Researcher: The serine of an Asp-Ser-Leu motif, where carrier domains typically receive their phosphopantetheine arm, stands out at this site. The target is a carrier domain-containing protein from Myxococcota, possibly just one domain of it.

Target: MTSASFGDAMTTYDETLQVTTEILKKHVDGDRTIRPNDHIQNDLGLDSLGVMELVADIEDRFHVTIPNDVLTDISTVEDVAKALVKLKAADQSASA

Starting nanobody: QVQLVESGGGLVQAGGSLRLSCAVSGRTSSILALGWFRQAPGKEREFVAGINVSDGNTYVADSAKGRFTISRDNAKNSVYLQMDSLKPEDTALYYCAALPPSRSGGSRGLLGVRYWGQGTQVTVSS

Modelled complex:
Amino acid sequence: MTSASFGDAMTTYDETLQVTTEILKKHVDGDRTIRPNDHIQNDLGLDSLGVMELVADIEDRFHVTIPNDVLTDISTVEDVAKALVKLKAADQSASA
Amino acid sequence: QVQLVESGGGLVQAGGSLRLSCAVSGRTSSILALGWFRQAPGKEREFVAGINVSDGNTYVADSAKGRFTISRDNAKNSVYLQMDSLKPEDTALYYCAALPPSRSGGSRGLLGVRYWGQGTQVTVSS
Repeated sequence: MTSASFGDAMTTYDETLQVTTEILKKHVDGDRTIRPNDHIQNDLGLDSLGVMELVADIEDRFHVTIPNDVLTDISTVEDVAKALVKLKAADQSASA
Repeated sequence: QVQLVESGGGLVQAGGSLRLSCAVSGRTSSILALGWFRQAPGKEREFVAGINVSDGNTYVADSAKGRFTISRDNAKNSVYLQMDSLKPEDTALYYCAALPPSRSGGSRGLLGVRYWGQGTQVTVSS
């Protein structure tokens, strides 16, 4: 069994969600379990400065710029992952 | 819509001081947070300092604690970063950032739109 065997079965969304969750752990107090339907502010407790910092970390990790009109649609952890998958797909099309 | 213009960067010797300014214009009455980030060549952006506007609390990154102070002048719509005891490691392009609420959420737009200034260069020589 190769080191990548389970990774081959994961969707781009699942990988993006996993990385997003890893980034969020740096911004969430304690060792709380982070779930896809958690609200970033209401459930995970990030304030406005925490959001500003989180978004910058996400953009740097994924090498994207999240447009303001996309940011307004994000409230949960899975919303971030969905937005990133969409942005990465659009970026690849523009590069081609 | 919010516009941010940074100023105050320049060349300074290690141990010196600089004061960065960020002029904030446009829809400023609803801004939730204001802050400073920096990016050195080949590095990721780093949060430096910020103000949570609702309660006035300030936060400074560990790398800058005790050396940098963030402040706001509501009358001039300006945010300042006082940088003391500067080190060569502080050399970077410094960006002002603002987080106004989203269009759909009055006071609840915490994952709202975000605006960046153009950046101002700070170079600290040894």

With residues numbered sequentially along each chain, how do the two meet?

Modeller: Every structure and outcome here is a computed prediction, with no laboratory measurement behind it. The binder's Ala33, Asn52 and Leu99 gather around the target's Ser48 and Leu49. Its framework Phe37 covers Met52 and Ala56, while Arg45 pairs with Glu59 and Asp60. From CDR3, Leu111 rests against the target's Ile40, Val51 and Ile74.

Researcher: What does the first round, L32D/A97P, do?

Modeller: Predicted binding is weaker. The binder's Leu32 in CDR1 and Ala97 in CDR3 only graze the target's Ser48 and Met52, respectively, and the variant has no reliable pose. Either mutation could disturb loop shape.

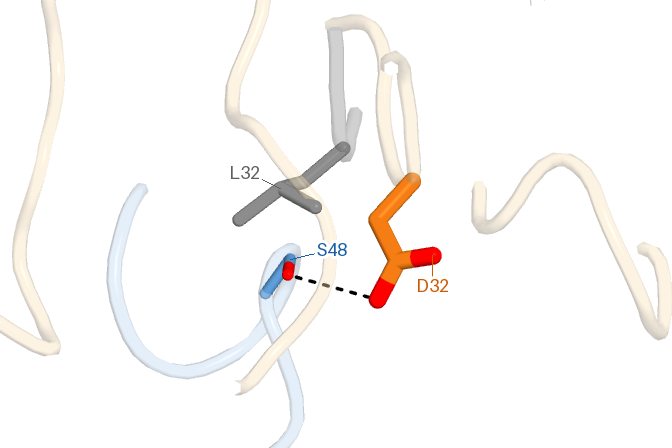
L32D beside the target's Ser48, with the old side chain gray, the new one orange and target residues blue. Throughout, dashed lines are the polar contacts of just the one model drawn; the discussion ignores those that don't recur across predictions.

Researcher: And L32D/I51N?

Modeller: Predicted affinity is much lower, with no dependable pose. Ile51 in CDR2 only brushes the target's Leu49. Both mutations make hydrophobic side chains polar, perhaps removing support within the nanobody.

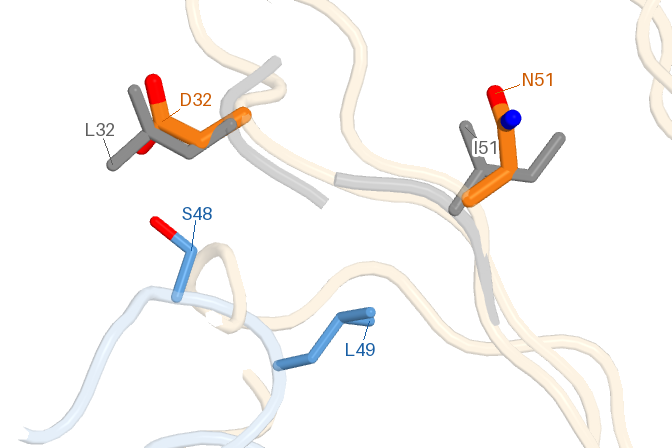
L32D/I51N near the target's Ser48 and Leu49.

Researcher: What about L32Y alone?

Modeller: Binding is predicted to be weaker, and the pose is uncertain. Since leucine hardly touches the target's Ser48, I infer that its size and shape matter for holding CDR1 in place.

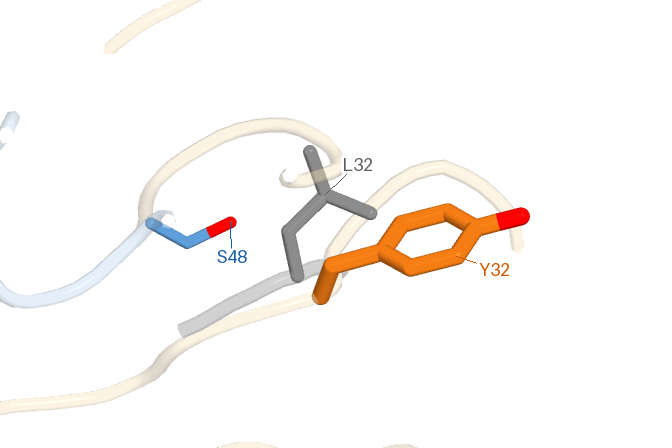
L32Y near the target's Ser48.

Researcher: How does S107N/G109Y/L110G/V113E in CDR3 fare?

Modeller: Predicted binding is much stronger, making this the running best. Glu113 keeps valine's contact with the target's Asn68 and adds Thr72, polar neighbours that may suit it. Tyr109 and Gly110 skim the region around Ile74, while Asn107 makes no lasting contact. The binder's Leu111 gains packing and a backbone hydrogen bond with Leu71. The loop seems better seated, though no single mutation can take the credit.

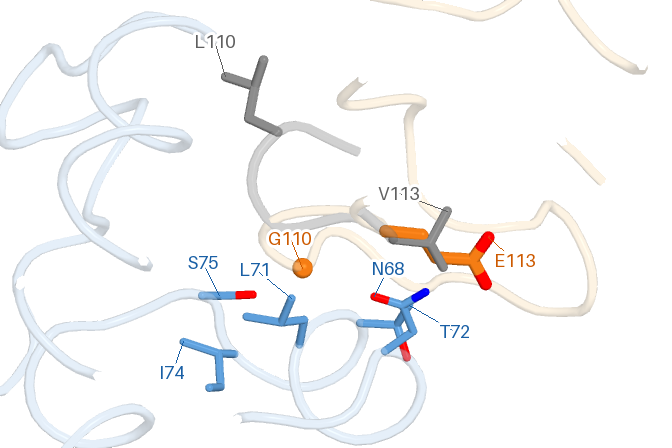
L110G and V113E with the target's Asn68, Leu71, Thr72, Ile74 and Ser75.

Researcher: What does N52H do on that background?

Modeller: It gives much lower predicted affinity. Asn52 in CDR2 lies against the target's Leu49, whereas histidine yields no trustworthy pose. A rigid ring may fit poorly there.

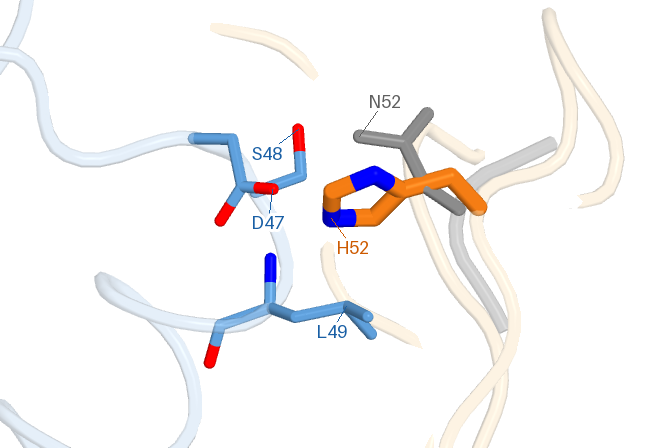
N52H beside the target's Asp47, Ser48 and Leu49.

Researcher: And N57M/L111M?

Modeller: Predicted binding is far weaker. Position 57 in CDR2 loses its faint touch on the target's Leu49. Met111 keeps leucine's hydrophobic partners and adds Val55, but loses the backbone hydrogen bonds to Leu71 and Ile74. Branched leucine may seat the loop better, although the mutations are not separated.

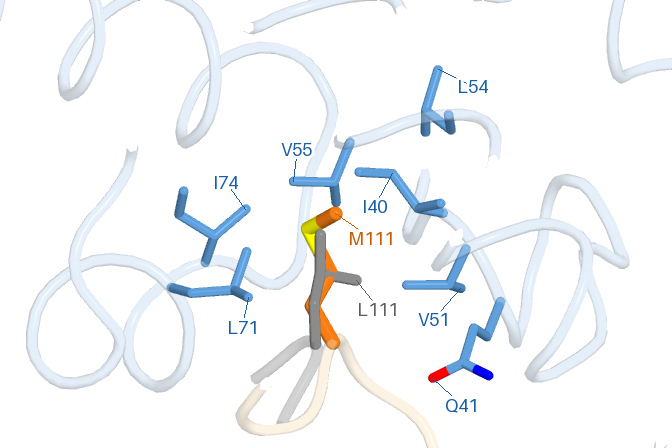
L111M among the target's Ile40, Val51, Val55, Leu71 and Ile74.

Researcher: What comes of L99H?

Modeller: Predicted affinity is about the same, so the running best stays. Histidine covers the target's Ser48 and Val51 as leucine does. Elsewhere in CDR3, a hydrogen bond to Gln41 appears and one to Leu71 goes, possibly an even trade.

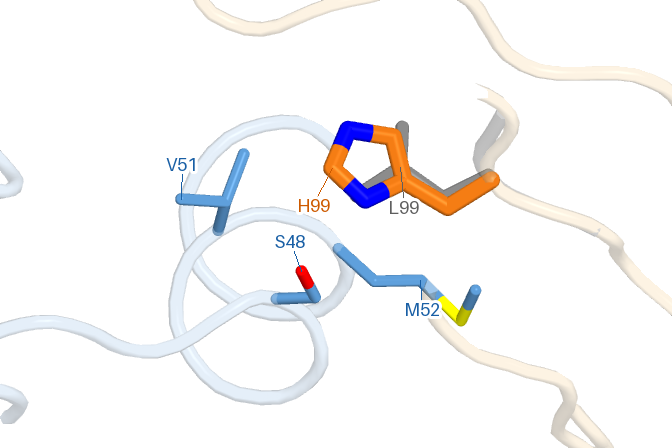
L99H with the target's Ser48, Val51 and Met52.

Researcher: And Y59W in CDR2?

Modeller: There is little change in predicted binding. Tyrosine grazes the target's Leu49 and Glu53. The larger tryptophan leans on Glu53, but the binder's Ser102 leaves Thr72. Leu111 and its neighbours stay as they are in the running best, which keeps Tyr59.

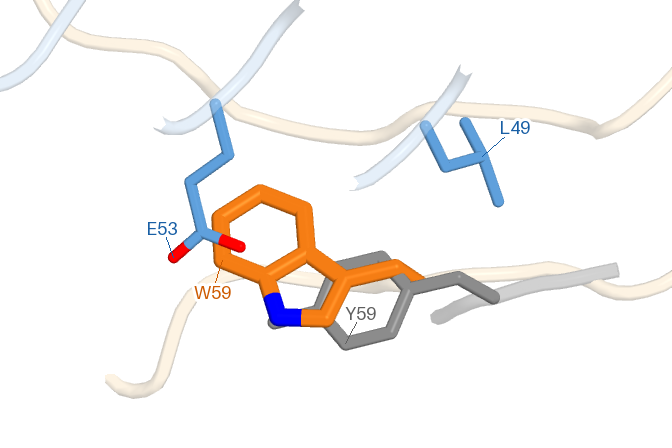
Y59W beside the target's Leu49 and Glu53.

Researcher: What happens with R114N in CDR3?

Modeller: Predicted affinity falls sharply. Arginine lies along the target's Val55 and Leu71, forms a salt bridge with Glu59 and bonds to Asn68 through its backbone. Asparagine gives no reliable pose, perhaps because it offers neither the charge nor the hydrocarbon surface.

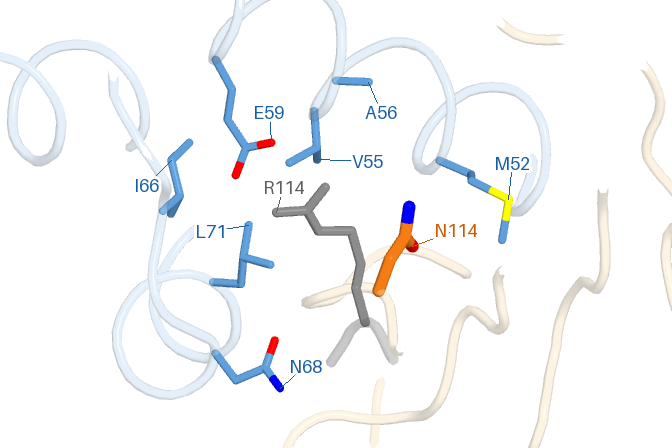
R114N near the target's Val55, Glu59, Asn68 and Leu71.

Researcher: And N52Y/S102P/R108P/R114L?

Modeller: Binding is predicted to be far weaker, with no dependable pose. The binder's Asn52 had touched the target's Leu49, Ser102 had met Thr72, and Arg114 had paired with Glu59, while Arg108 had no steady partner. Another ring at 52 is suspect, as are new prolines in CDR3, but the cause cannot be isolated.

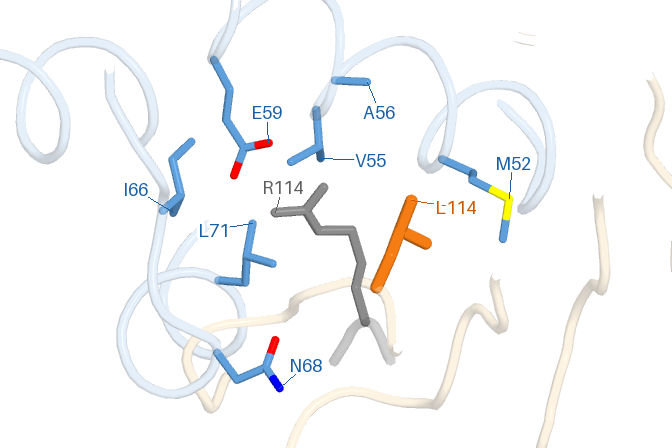
R114L near the target's Met52, Val55, Glu59 and Leu71.

Researcher: What about N57S/R114L?

Modeller: Predicted affinity is higher, and this becomes the running best. Ser57 gives up a marginal touch on the target's Leu49. Leu114 loses the Glu59 salt bridge and Leu71 contact, but sits against Met52 and Val55 and keeps the backbone bond to Asn68. The binder's Glu44 also no longer has an unfavourable charge encounter with Asp60. Hydrophobic packing at 114 can apparently stand in for charge, though Ser57 may contribute.

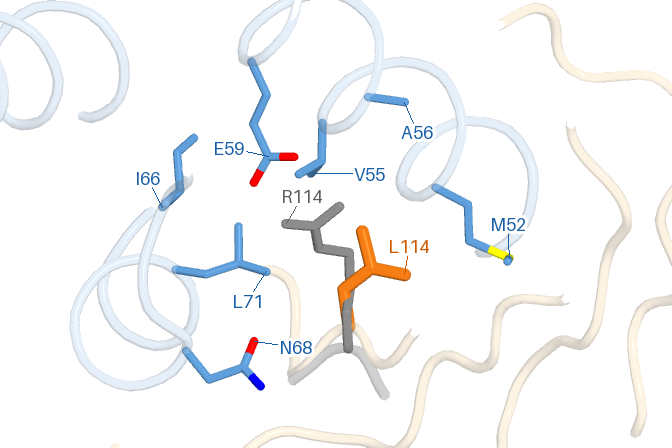
R114L with the target's Met52, Val55, Glu59 and Asn68.

Researcher: How does G50P in CDR2 turn out?

Modeller: Predicted binding is much weaker. Proline presses on the target's Leu49, which glycine only brushes, so contacts don't explain the loss. Its ring removes a backbone hydrogen-bond donor and may distort the binder's strand.

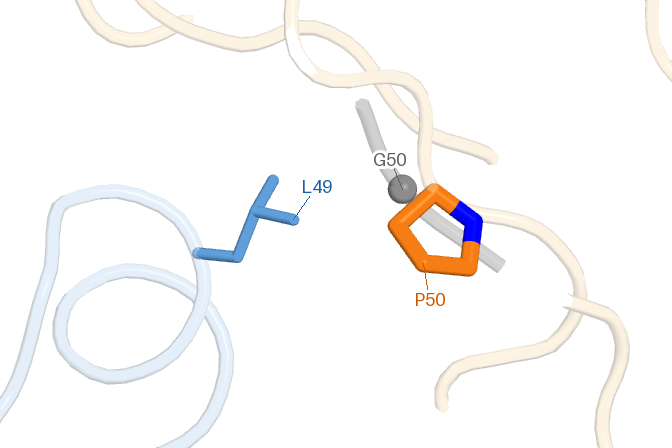
G50P beside the target's Leu49.

Researcher: And P100A in CDR3?

Modeller: Predicted binding is stronger, so Ala100 joins the running best. Neither side chain holds any steady contact, although the binder's Tyr59 now settles against the target's Leu49. The effect is probably indirect, perhaps through a less constrained loop.

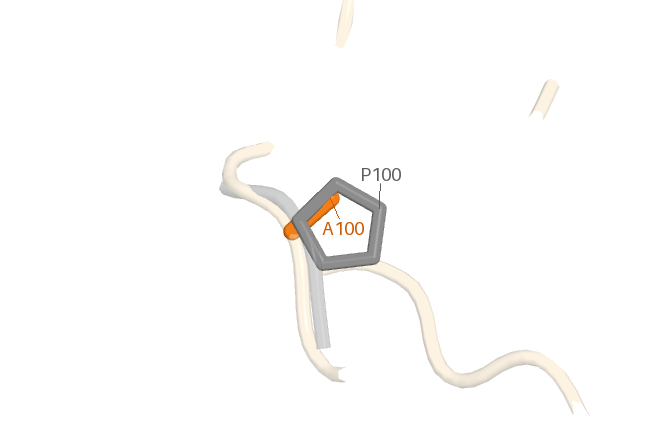
P100A, with no target residue close enough to be drawn.

Researcher: What does N52L/Y109G do?

Modeller: Predicted affinity is essentially unchanged, and neither is kept. Leu52 trades asparagine's hydrogen bond to the target's Asp47 for packing along Asp47, Ser48 and Leu49. Gly109 loses tyrosine's contact with His39, while the neighbouring binder backbone gains bonds to Leu71 and Thr72. These changes may offset one another.

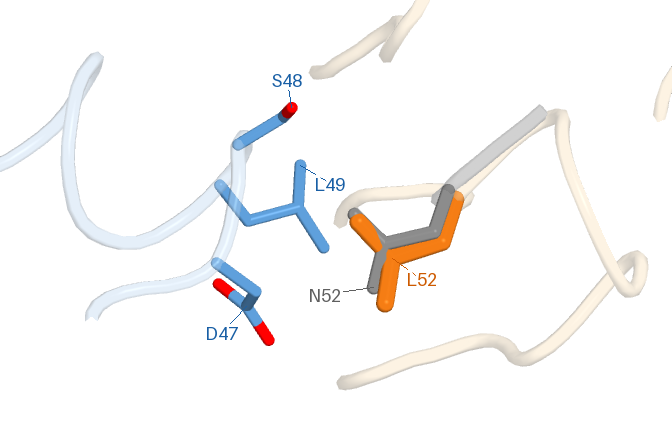
N52L beside the target's Asp47, Ser48 and Leu49.

Researcher: And L99E?

Modeller: It lowers predicted affinity. Glutamate gains a hydrogen bond to the target's Ser48 and still touches Met52, but loses Val51. Leucine and histidine both cover that valine, which suggests that lost packing, or a charge beside this hydrophobic patch, outweighs the new bond.

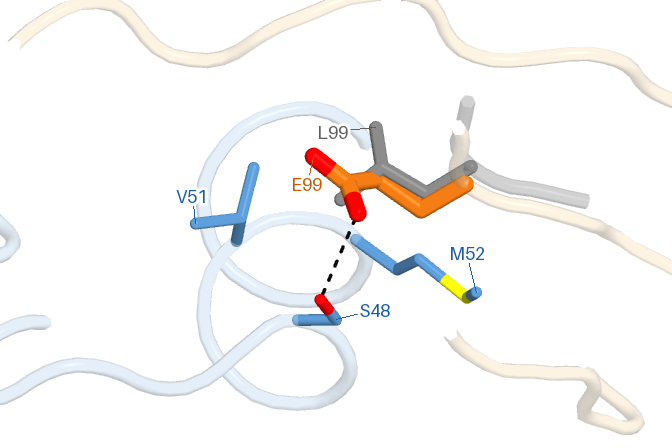
L99E with the target's Ser48, Val51 and Met52.

Researcher: What about I51V/Y109H?

Modeller: Predicted binding stays level, so the running best stands. Val51 in the binder remains hydrophobic and grazes the target's Leu49 as isoleucine does. His109 exchanges packing on His39 for a backbone hydrogen bond to Ser75. Position 109 appears permissive.

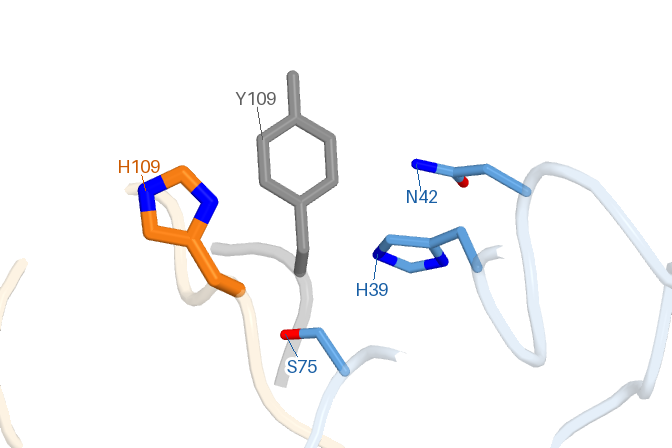
Y109H near the target's His39, Asn42 and Ser75.

Researcher: What follows from G112F in CDR3?

Modeller: Predicted affinity is far lower. Glycine skims the target's Asn68, Leu71 and Thr72. Phenylalanine instead reaches Gln41 and Val51, while the binder's Leu111 loses both, along with Ile40. The ring seems to push leucine out of its hydrophobic seat.

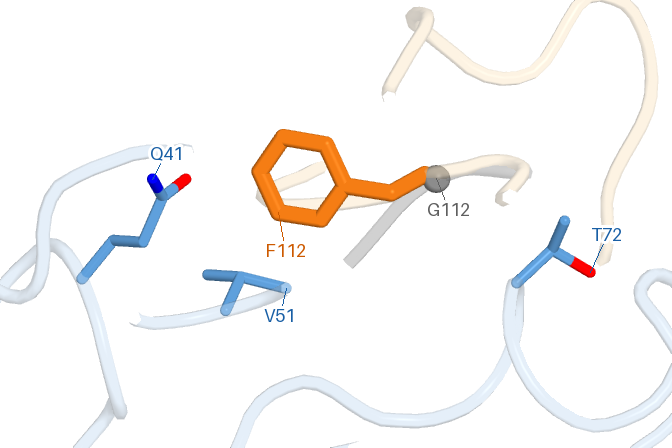
G112F with the target's Gln41, Val51 and Thr72.

Researcher: And G50T/N52E/Y59V/S102P?

Modeller: Predicted binding is roughly the same, and none is carried forward. Thr50 gains packing on the target's Leu49, and Val59 maintains tyrosine's contact there. Glu52 hydrogen-bonds to Ser48 instead of Asp47 and leaves Leu49. Pro102 loosens from Thr72, and the binder's Ala33 loses Ser48 and Leu49. In this combination, position 50 accepts a side chain, so the earlier loss may be particular to proline.

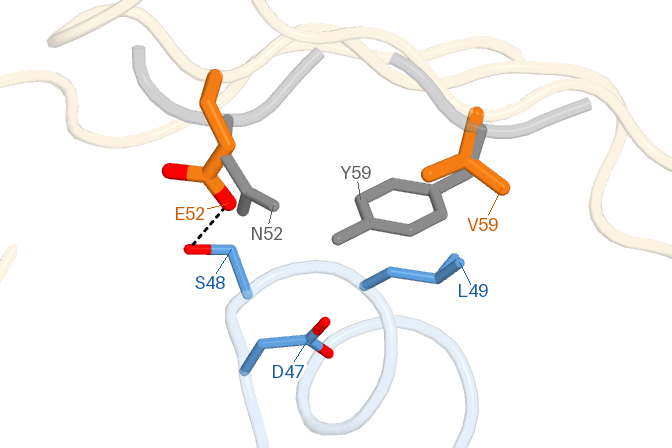
N52E and Y59V near the target's Asp47, Ser48 and Leu49.

Researcher: Which design is best overall?

Modeller: The one carrying N57S/P100A/S107N/G109Y/L110G/V113E/R114L. Its modelled interface is confident, and its predicted binding is much stronger than the starting nanobody's.

Final design: QVQLVESGGGLVQAGGSLRLSCAVSGRTSSILALGWFRQAPGKEREFVAGINVSDGSTYVADSAKGRFTISRDNAKNSVYLQMDSLKPEDTALYYCAALAPSRSGGNRYGLGELYWGQGTQVTVSS

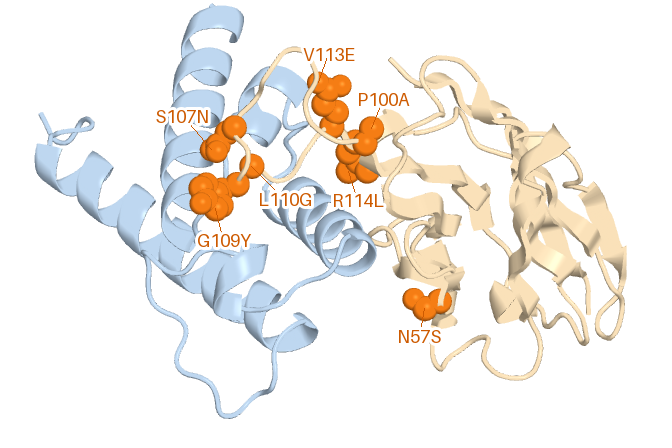
The whole final complex, with the target pale blue, the binder pale orange and side chains that differ from the start as orange spheres.

Researcher: So what does this target want from a binder?

Modeller: The predictions favor hydrophobic CDR3 side chains in a loop that can hydrogen-bond through its backbone. The binder's Leu111 sits against the target's Ile40, Val51, Leu71 and Ile74, with Gly112 leaving it room. Leu114 covers Met52 and Val55, Glu113 meets Asn68 and Thr72, and position 99 suits leucine or histidine over Val51. Alanine is preferred to proline at 100.

In the framework, Phe37 covers the target's Met52 and Ala56, and Arg45 pairs with Glu59 and Asp60, though neither is varied here. Near the target's Ser48, the binder's Asn52 works, with leucine or glutamate tolerated in combinations. Binder positions 59 and 109 are forgiving.

The predictions argue for keeping Leu32 and for avoiding proline at 50, aromatic rings at 52 or 112, glutamate at 99 and asparagine at 114. Added contacts are a poor bargain when they displace Leu111 or strain the backbone.